Biochemist: The target is a YbaK/aminoacyl-tRNA synthetase-associated domain-containing protein from Nitriliruptoria, possibly just one domain of it. The binder is a nanobody, numbered sequentially along its chain.

Target: MDPRFANTAAFCAEYGYTMGQSANCILVVAKTGPPAYSANLVQATRRLDVNRTVRRLMGVRKASFASPEETVEVTGMLTDGVTPFGLPDALPIHIDEPILDLDQVIVGGGSRALKILVDPEVFARMPGVKVVAELSRPGAA

Starting nanobody: QVQLVESGGGLVQPGRSLRLSCAASGYLIYKRIIAWYRQAPGKQRELVASISKGGTALYADSVKGRFTISRDNGKNTVYLQMNSLKPEDTAVYYCNVRFRDYWGQGTQVTVSS

Predicted starting complex, target first:
Amino acid sequence: MDPRFANTAAFCAEYGYTMGQSANCILVVAKTGPPAYSANLVQATRRLDVNRTVRRLMGVRKASFASPEETVEVTGMLTDGVTPFGLPDALPIHIDEPILDLDQVIVGGGSRALKILVDPEVFARMPGVKVVAELSRPGAA
Amino acid sequence: QVQLVESGGGLVQPGRSLRLSCAASGYLIYKRIIAWYRQAPGKQRELVASISKGGTALYADSVKGRFTISRDNGKNTVYLQMNSLKPEDTAVYYCNVRFRDYWGQGTQVTVSS
């Protein structure tokens, strides 16, 4: 993909998709307890609920977004290019339920220059994936 | 106009089973996530189960292993098989097109000795 379209909004505008058809894969790190990470897939129009839902799913008192450096170290990918495919086997993956309401979803391809268009039902069949009813909150309108 | 009609509720003894149905008209549900919610008196409405277009089901912890959601797209209908019913399952059960404001009128389920 042309690097000029690495921005999700620019990609959607150029290729005729809506922002609600795009999802970000976001790494979260536990700030209490043993070191632990999770990958969280949410639509670009929504906000990941780190302080309630992800924290509870990880079983910790405090969690936050992983830094860009942590993201590269854990996944081998830059923050705005993370893909749910090919992540480390031990890394839990959470998927926000509304994504399964899409016919197709746009996700990162493992680099900032690559997007993948896929039927989101494939994520539900991947080992280590958990579909979560309220992983996100509505974004700013 | 969109209508969702729930049926199959009733009064049953603990440990028994019920099968709820949600028949949709005026709206094809085959590409949508369909959900069952329930509301007991004095409590907030809670998600019980949902099923995606591809058959991926999600359950509340309180019903996992006892309830099964399924869909028959040819009949434009979703089901909730409710096994090993407990008094705590007593509620009005609602069918909903997830993330849309399409709700049924509800069907009462009462589990009592």

What is the site like?

Structural biologist: It spans helices, loops and a strand, with acidic E97, D101, D103, D119 and E121 around nonpolar P98, L100, A124 and V131. Every structure and binding effect here, however plausible, is computed rather than measured.

Biochemist: How would you categorise the nanobody changes R32W, L58T, F99W and R100W?

Structural biologist: Strongly affinity-reducing, by prediction. Binder R32 in CDR1 and R100 in CDR3 both pair with target D101, while L58 and F99 provide packing. The variant has no reliable pose, but losing two positive charges at an acidic site is a plausible cause.

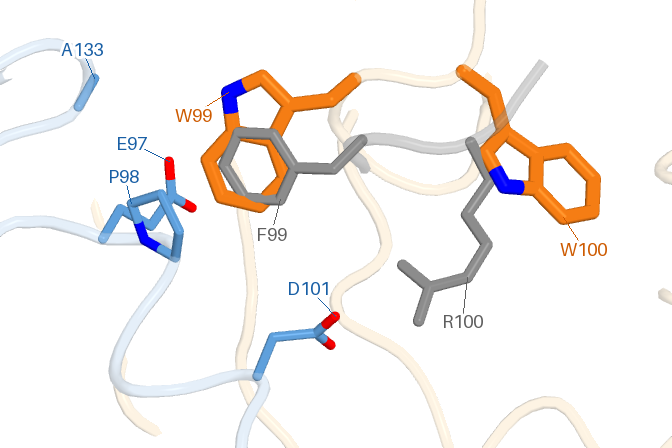
F99W and R100W on the earlier pose near target E97, P98 and D101, with old side chains gray, new ones orange and target residues blue. Only one of the repeated predictions is pictured each time, with dashes for its possible hydrogen bonds; the text follows the consensus of the predictions, so the two can differ.

Biochemist: What is your verdict on K53R with R100M?

Structural biologist: Unfavourable; predicted binding goes down. In CDR2, K53 bonds to the target's L100 and L102 backbone and pairs with D119 and E121. Arginine keeps only D119 and picks up D103, which binder K31 loses. Methionine gives up the salt bridge to D101.

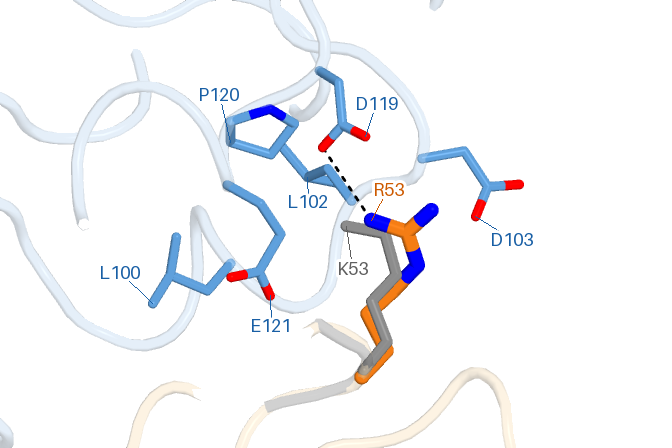
K53R near target D103, D119 and E121.

Biochemist: Are L58I and F99R harmful or helpful?

Structural biologist: Helpful in the model, making this the running best. I58 in CDR2 still packs on target V131 and A133, trading V132 for E97. R99 keeps phenylalanine's contact with P98, pairs with E97 and E134, and bonds to A133's backbone. Binder R98 also reaches E134. Neither change can be credited alone.

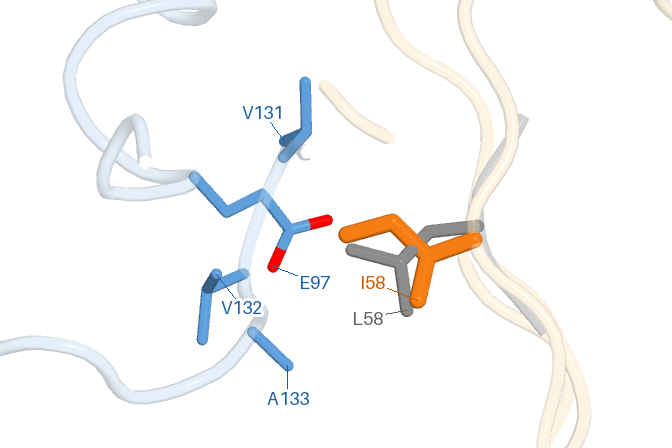
L58I near target E97, V131, V132 and A133.

Biochemist: Would swapping in I58G and R98Y be an upgrade?

Structural biologist: No, a large predicted downgrade, with no dependable pose. Glycine removes the side chain covering target V131 and A133, and tyrosine cannot replace arginine's salt bridges to E97 and E134.

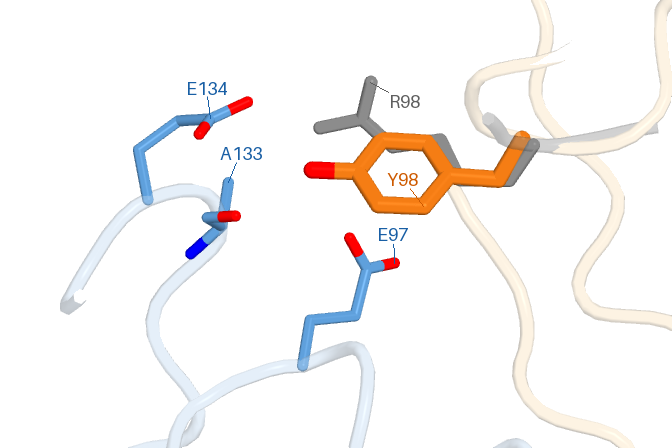
R98Y on the earlier pose, near target E97 and E134.

Biochemist: Do K31R and T56I bring a gain in affinity?

Structural biologist: No, predicted affinity is about unchanged, so neither is kept. R31 in CDR1 retains the salt bridge to target D103. In CDR2, I56 keeps A124 but trades threonine's L100 contact and E121 hydrogen bond for packing on R125 and V131, perhaps an even exchange.

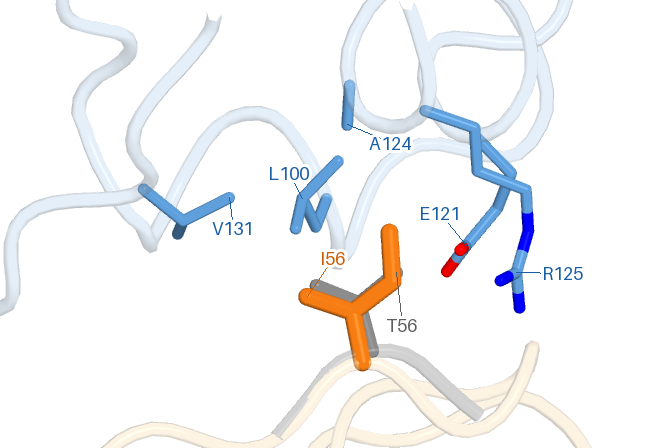
T56I near target A124, R125 and V131.

Biochemist: How does the variant with K31D, R32K, K53H and G55Y fare?

Structural biologist: Far worse in the prediction, and its placement is uncertain. Binder R32 and G55 only graze the target in the running best. Likelier culprits are aspartate facing target D103 and a shorter, mostly neutral histidine replacing the lysine that reaches D119.

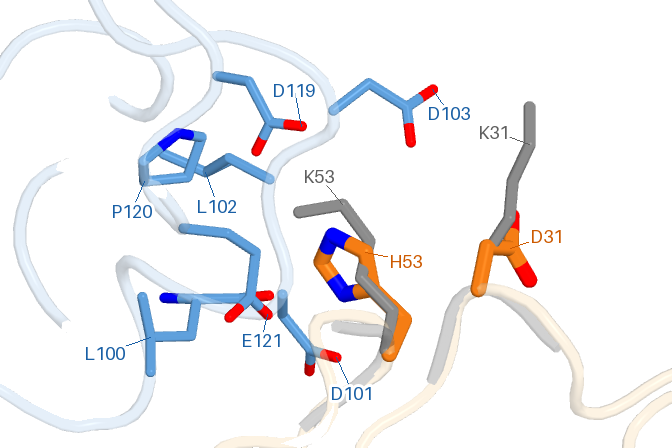
K53H and K31D on the earlier pose, near target D103 and D119.

Biochemist: Where would you class S52D with R99I?

Structural biologist: As sharply affinity-reducing in the model, which cannot place it convincingly. S52 in CDR2 hydrogen-bonds to target E121, which would probably repel aspartate. Isoleucine also forfeits R99's salt bridges.

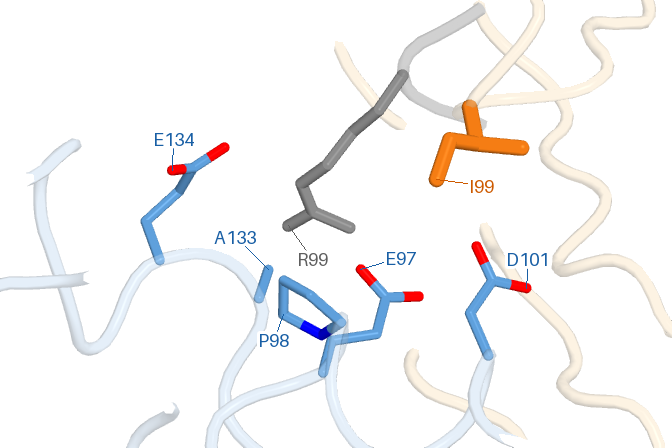
R99I on the earlier pose, near target E97 and E134.

Biochemist: And the verdict on S52D with K53F?

Structural biologist: Very unfavourable; computed binding falls, without a trustworthy pose. The aspartate would again face target E121, and phenylalanine can supply neither lysine's backbone hydrogen bonds nor its charge for D119.

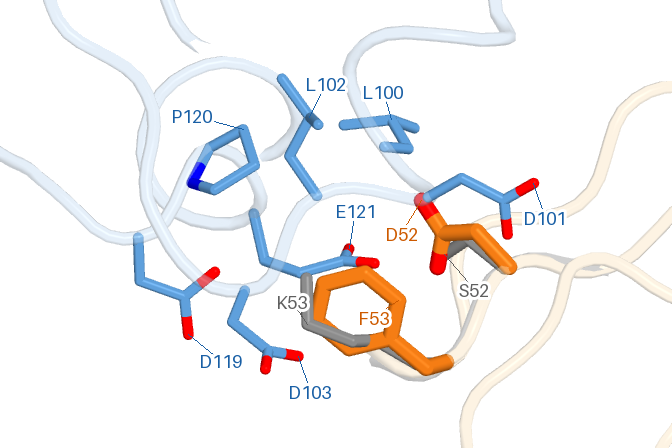
K53F and S52D on the earlier pose, near target D119 and E121.

Biochemist: Do G54D and R99F help or harm the complex?

Structural biologist: They are predicted to harm it greatly, and no clear pose emerges. Binder G54 hydrogen-bonds through its backbone to target E121, so aspartate may bring both crowding and repulsion. R99F gives up salt bridges, though it restores the starting residue.

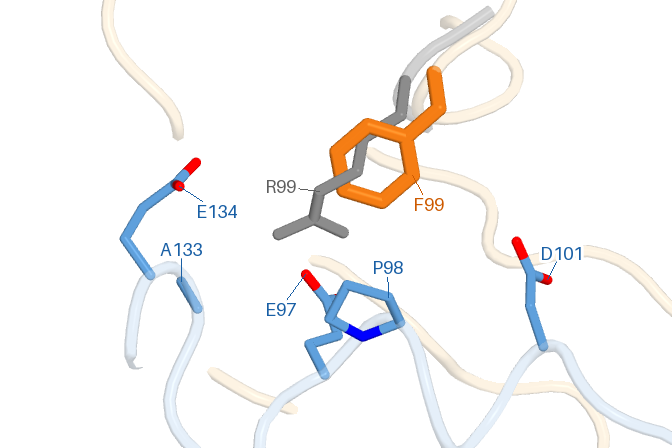
R99F on the earlier pose, near target E97, P98 and E134.

Biochemist: Suppose someone swaps in R32E and G55Y. Is that an upgrade?

Structural biologist: No, a steep modelled downgrade. Where arginine brushes target D101, glutamate brings a like charge close. Y55 loses glycine's slight touch on E121 and finds no lasting partner. Binder K53 also loses D119 and its E121 packing, and R98 loses E134.

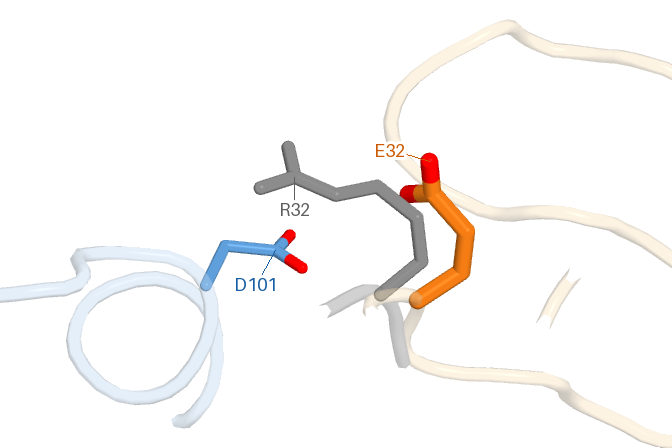
R32E near target D101.

Biochemist: Does affinity rise with T56S and R99I?

Structural biologist: No, predicted affinity drops heavily, and the pose is unresolved. Serine lacks a methyl group that may help threonine pack on target L100 and A124, while isoleucine cannot pair with E97 or E134.

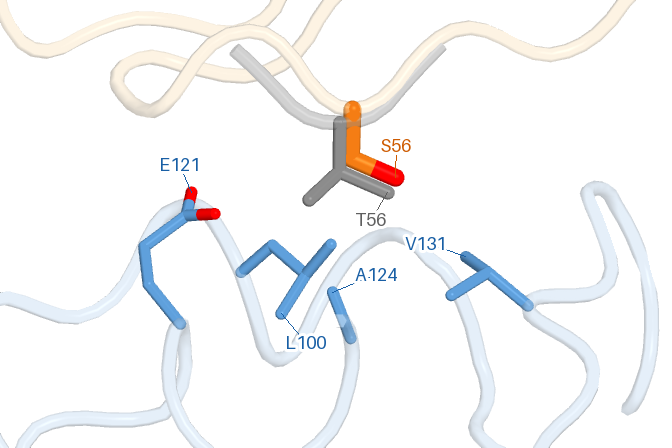
T56S near target L100, E121 and A124.

Biochemist: How do S52T and R99H compare with the running best?

Structural biologist: They are expected to fare far worse. T52 keeps serine's contacts with target L100 and E121, but binder T56 loses both, possibly through crowding. H99 retains only the packing on P98, and binder R98 lets go of E134.

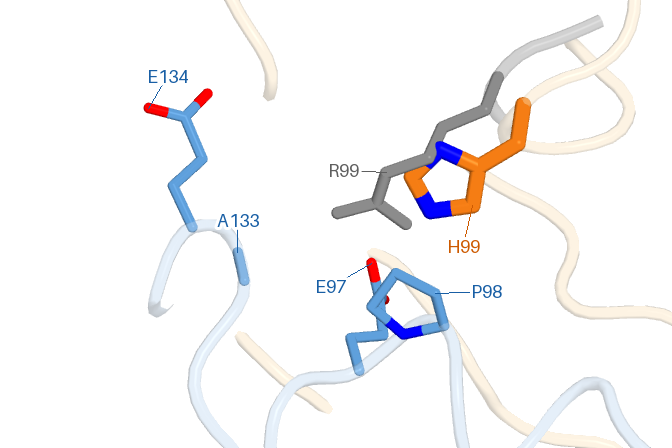
R99H near target E97, P98 and E134.

Biochemist: Which category fits R98Y with R99Q?

Structural biologist: Strongly affinity-reducing, as computed. No pose is credible, but the changes remove both arginines that pair with target E97 and E134, a likely reason.

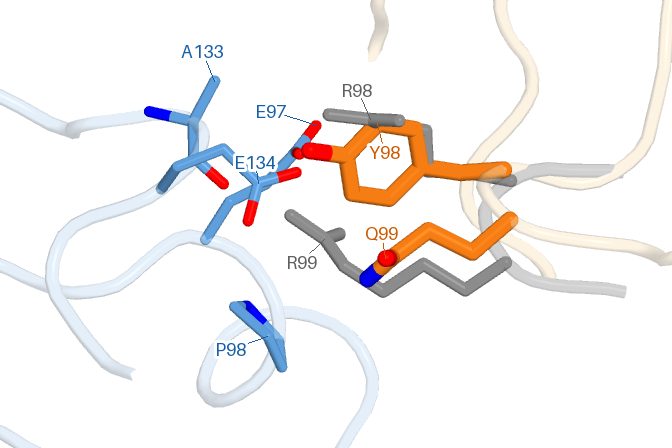
R99Q and R98Y on the earlier pose, near target E97 and E134.

Biochemist: What verdict do Y30S, K31R, T56I and R99F get?

Structural biologist: Favourable; predicted binding goes up, and this becomes the running best. Binder position 30 has no stable contact either way. R31 holds target D103, now joined by R32, and I56 packs on A124 and V131. F99 trades arginine's polar bonds for packing on E97, P98 and D101. Binder R98 loses E134 but packs on E97, and I33 loses its backbone bond to D101.

K31R with T56I is neutral in the earlier variant, which suggests that Y30S, R99F or the combination matters. Position 99 evidently need not be charged.

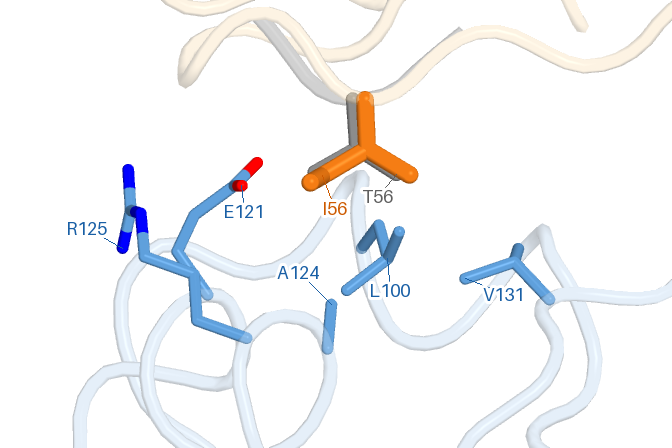
T56I near target A124, R125 and V131.

Biochemist: Are L28T and I34M helpful or harmful?

Structural biologist: Helpful, the prediction says, and both enter the running best. Neither CDR1 position touches the target steadily before or after, so contacts don't explain the gain.

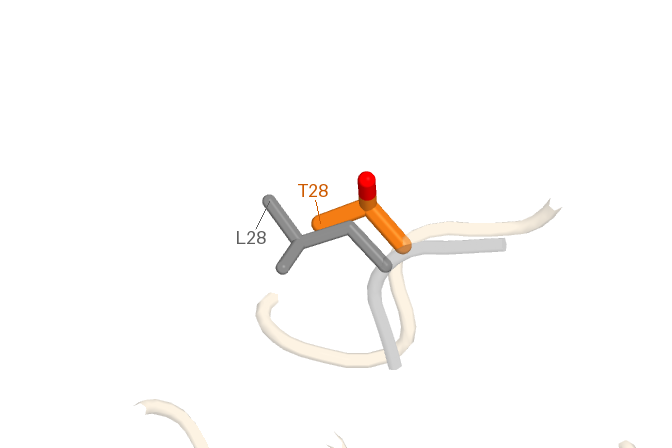
L28T, with no target residue close enough to be drawn.

Biochemist: Would I33K, G54R, I58M and F99N upgrade the binding?

Structural biologist: No, they are a major predicted downgrade, with no settled pose. Binder I33 packs on target E97, L100 and D101, G54's backbone bonds to E121 and R125, and I58 and F99 add packing. Extra positive charge apparently cannot make up for disturbing that fit.

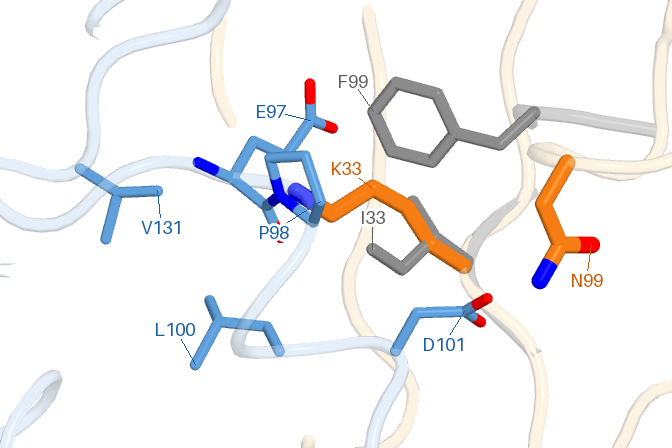
I33K and F99N on the earlier pose, near target E97, L100 and D101.

Biochemist: Is R98P with F99N a gain-of-affinity pair?

Structural biologist: No, it greatly reduces modelled affinity. Proline loses arginine's grip on target E97, and asparagine leaves E97 and P98 to hydrogen-bond with D101. Binder I33, K53 and I56 gain contacts, but R32 and R100 lose their D101 salt bridges and K53 its backbone bond to E121.

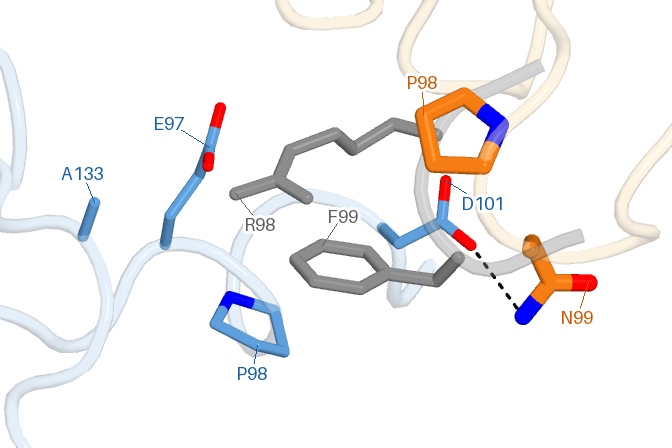
F99N and R98P near target E97, P98 and D101.

Biochemist: How does a variant with R31H, S50K, I56P and F99G fare?

Structural biologist: Far worse by prediction, with no pose to rely on. Histidine likely weakens the pairing with target D103, and lysine may be too long where serine hydrogen-bonds to E97. Proline could distort CDR2, and glycine removes the ring packed on P98.

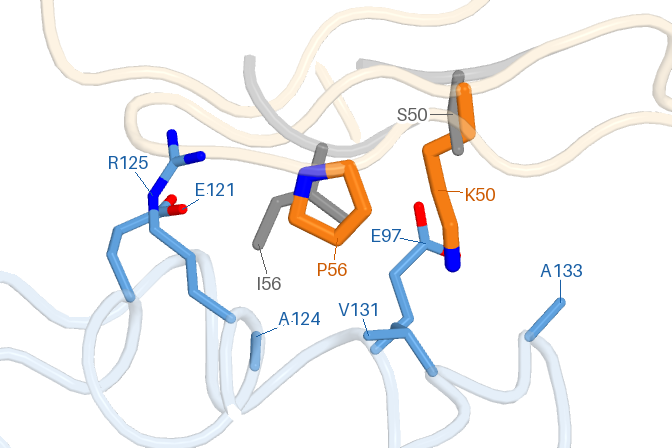
I56P and S50K on the earlier pose, near target E97, A124 and V131.

Biochemist: Which design is best overall?

Structural biologist: The one carrying L28T, Y30S, K31R, I34M, T56I and L58I, with position 99 back to phenylalanine. It is predicted to bind far better than the start, with moderate confidence in the interface.

Final nanobody: QVQLVESGGGLVQPGRSLRLSCAASGYTISRRIMAWYRQAPGKQRELVASISKGGIAIYADSVKGRFTISRDNGKNTVYLQMNSLKPEDTAVYYCNVRFRDYWGQGTQVTVSS

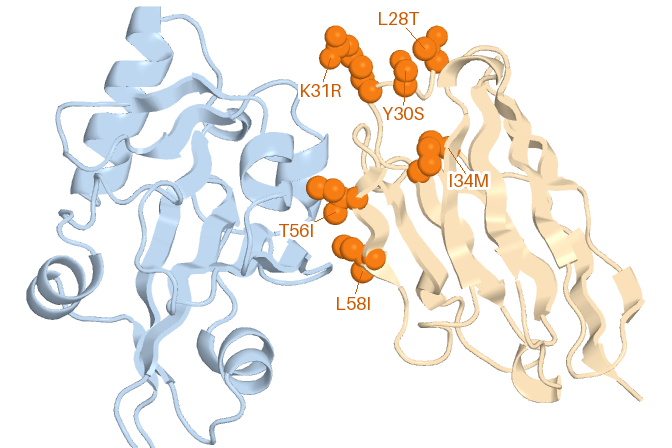
The final complex, with the target pale blue, the binder pale orange and side chains that differ from the start as orange spheres.

Biochemist: So what does this target want from a binder?

Structural biologist: The predictions favor positive charges placed against its acids: lysine or arginine at binder 31 for D103, R32 and R100 for D101, K53 for D119, and R98 for E97. Small binder residues S50, S52 and G54 supply hydrogen bonds to target E97 and E121. Packing comes from binder I33 on L100, isoleucine or threonine at 56 on A124, and I58 on V131 and A133. Binder 99 accepts phenylalanine or arginine, both lying on target P98.

Since the changes all come in groups, the warnings are inferences. The predictions argue against acidic residues at binder 31, 32, 52 and 54, replacing K53 or R98, enlarging the small CDR2 residues, and stripping away the packing side chains.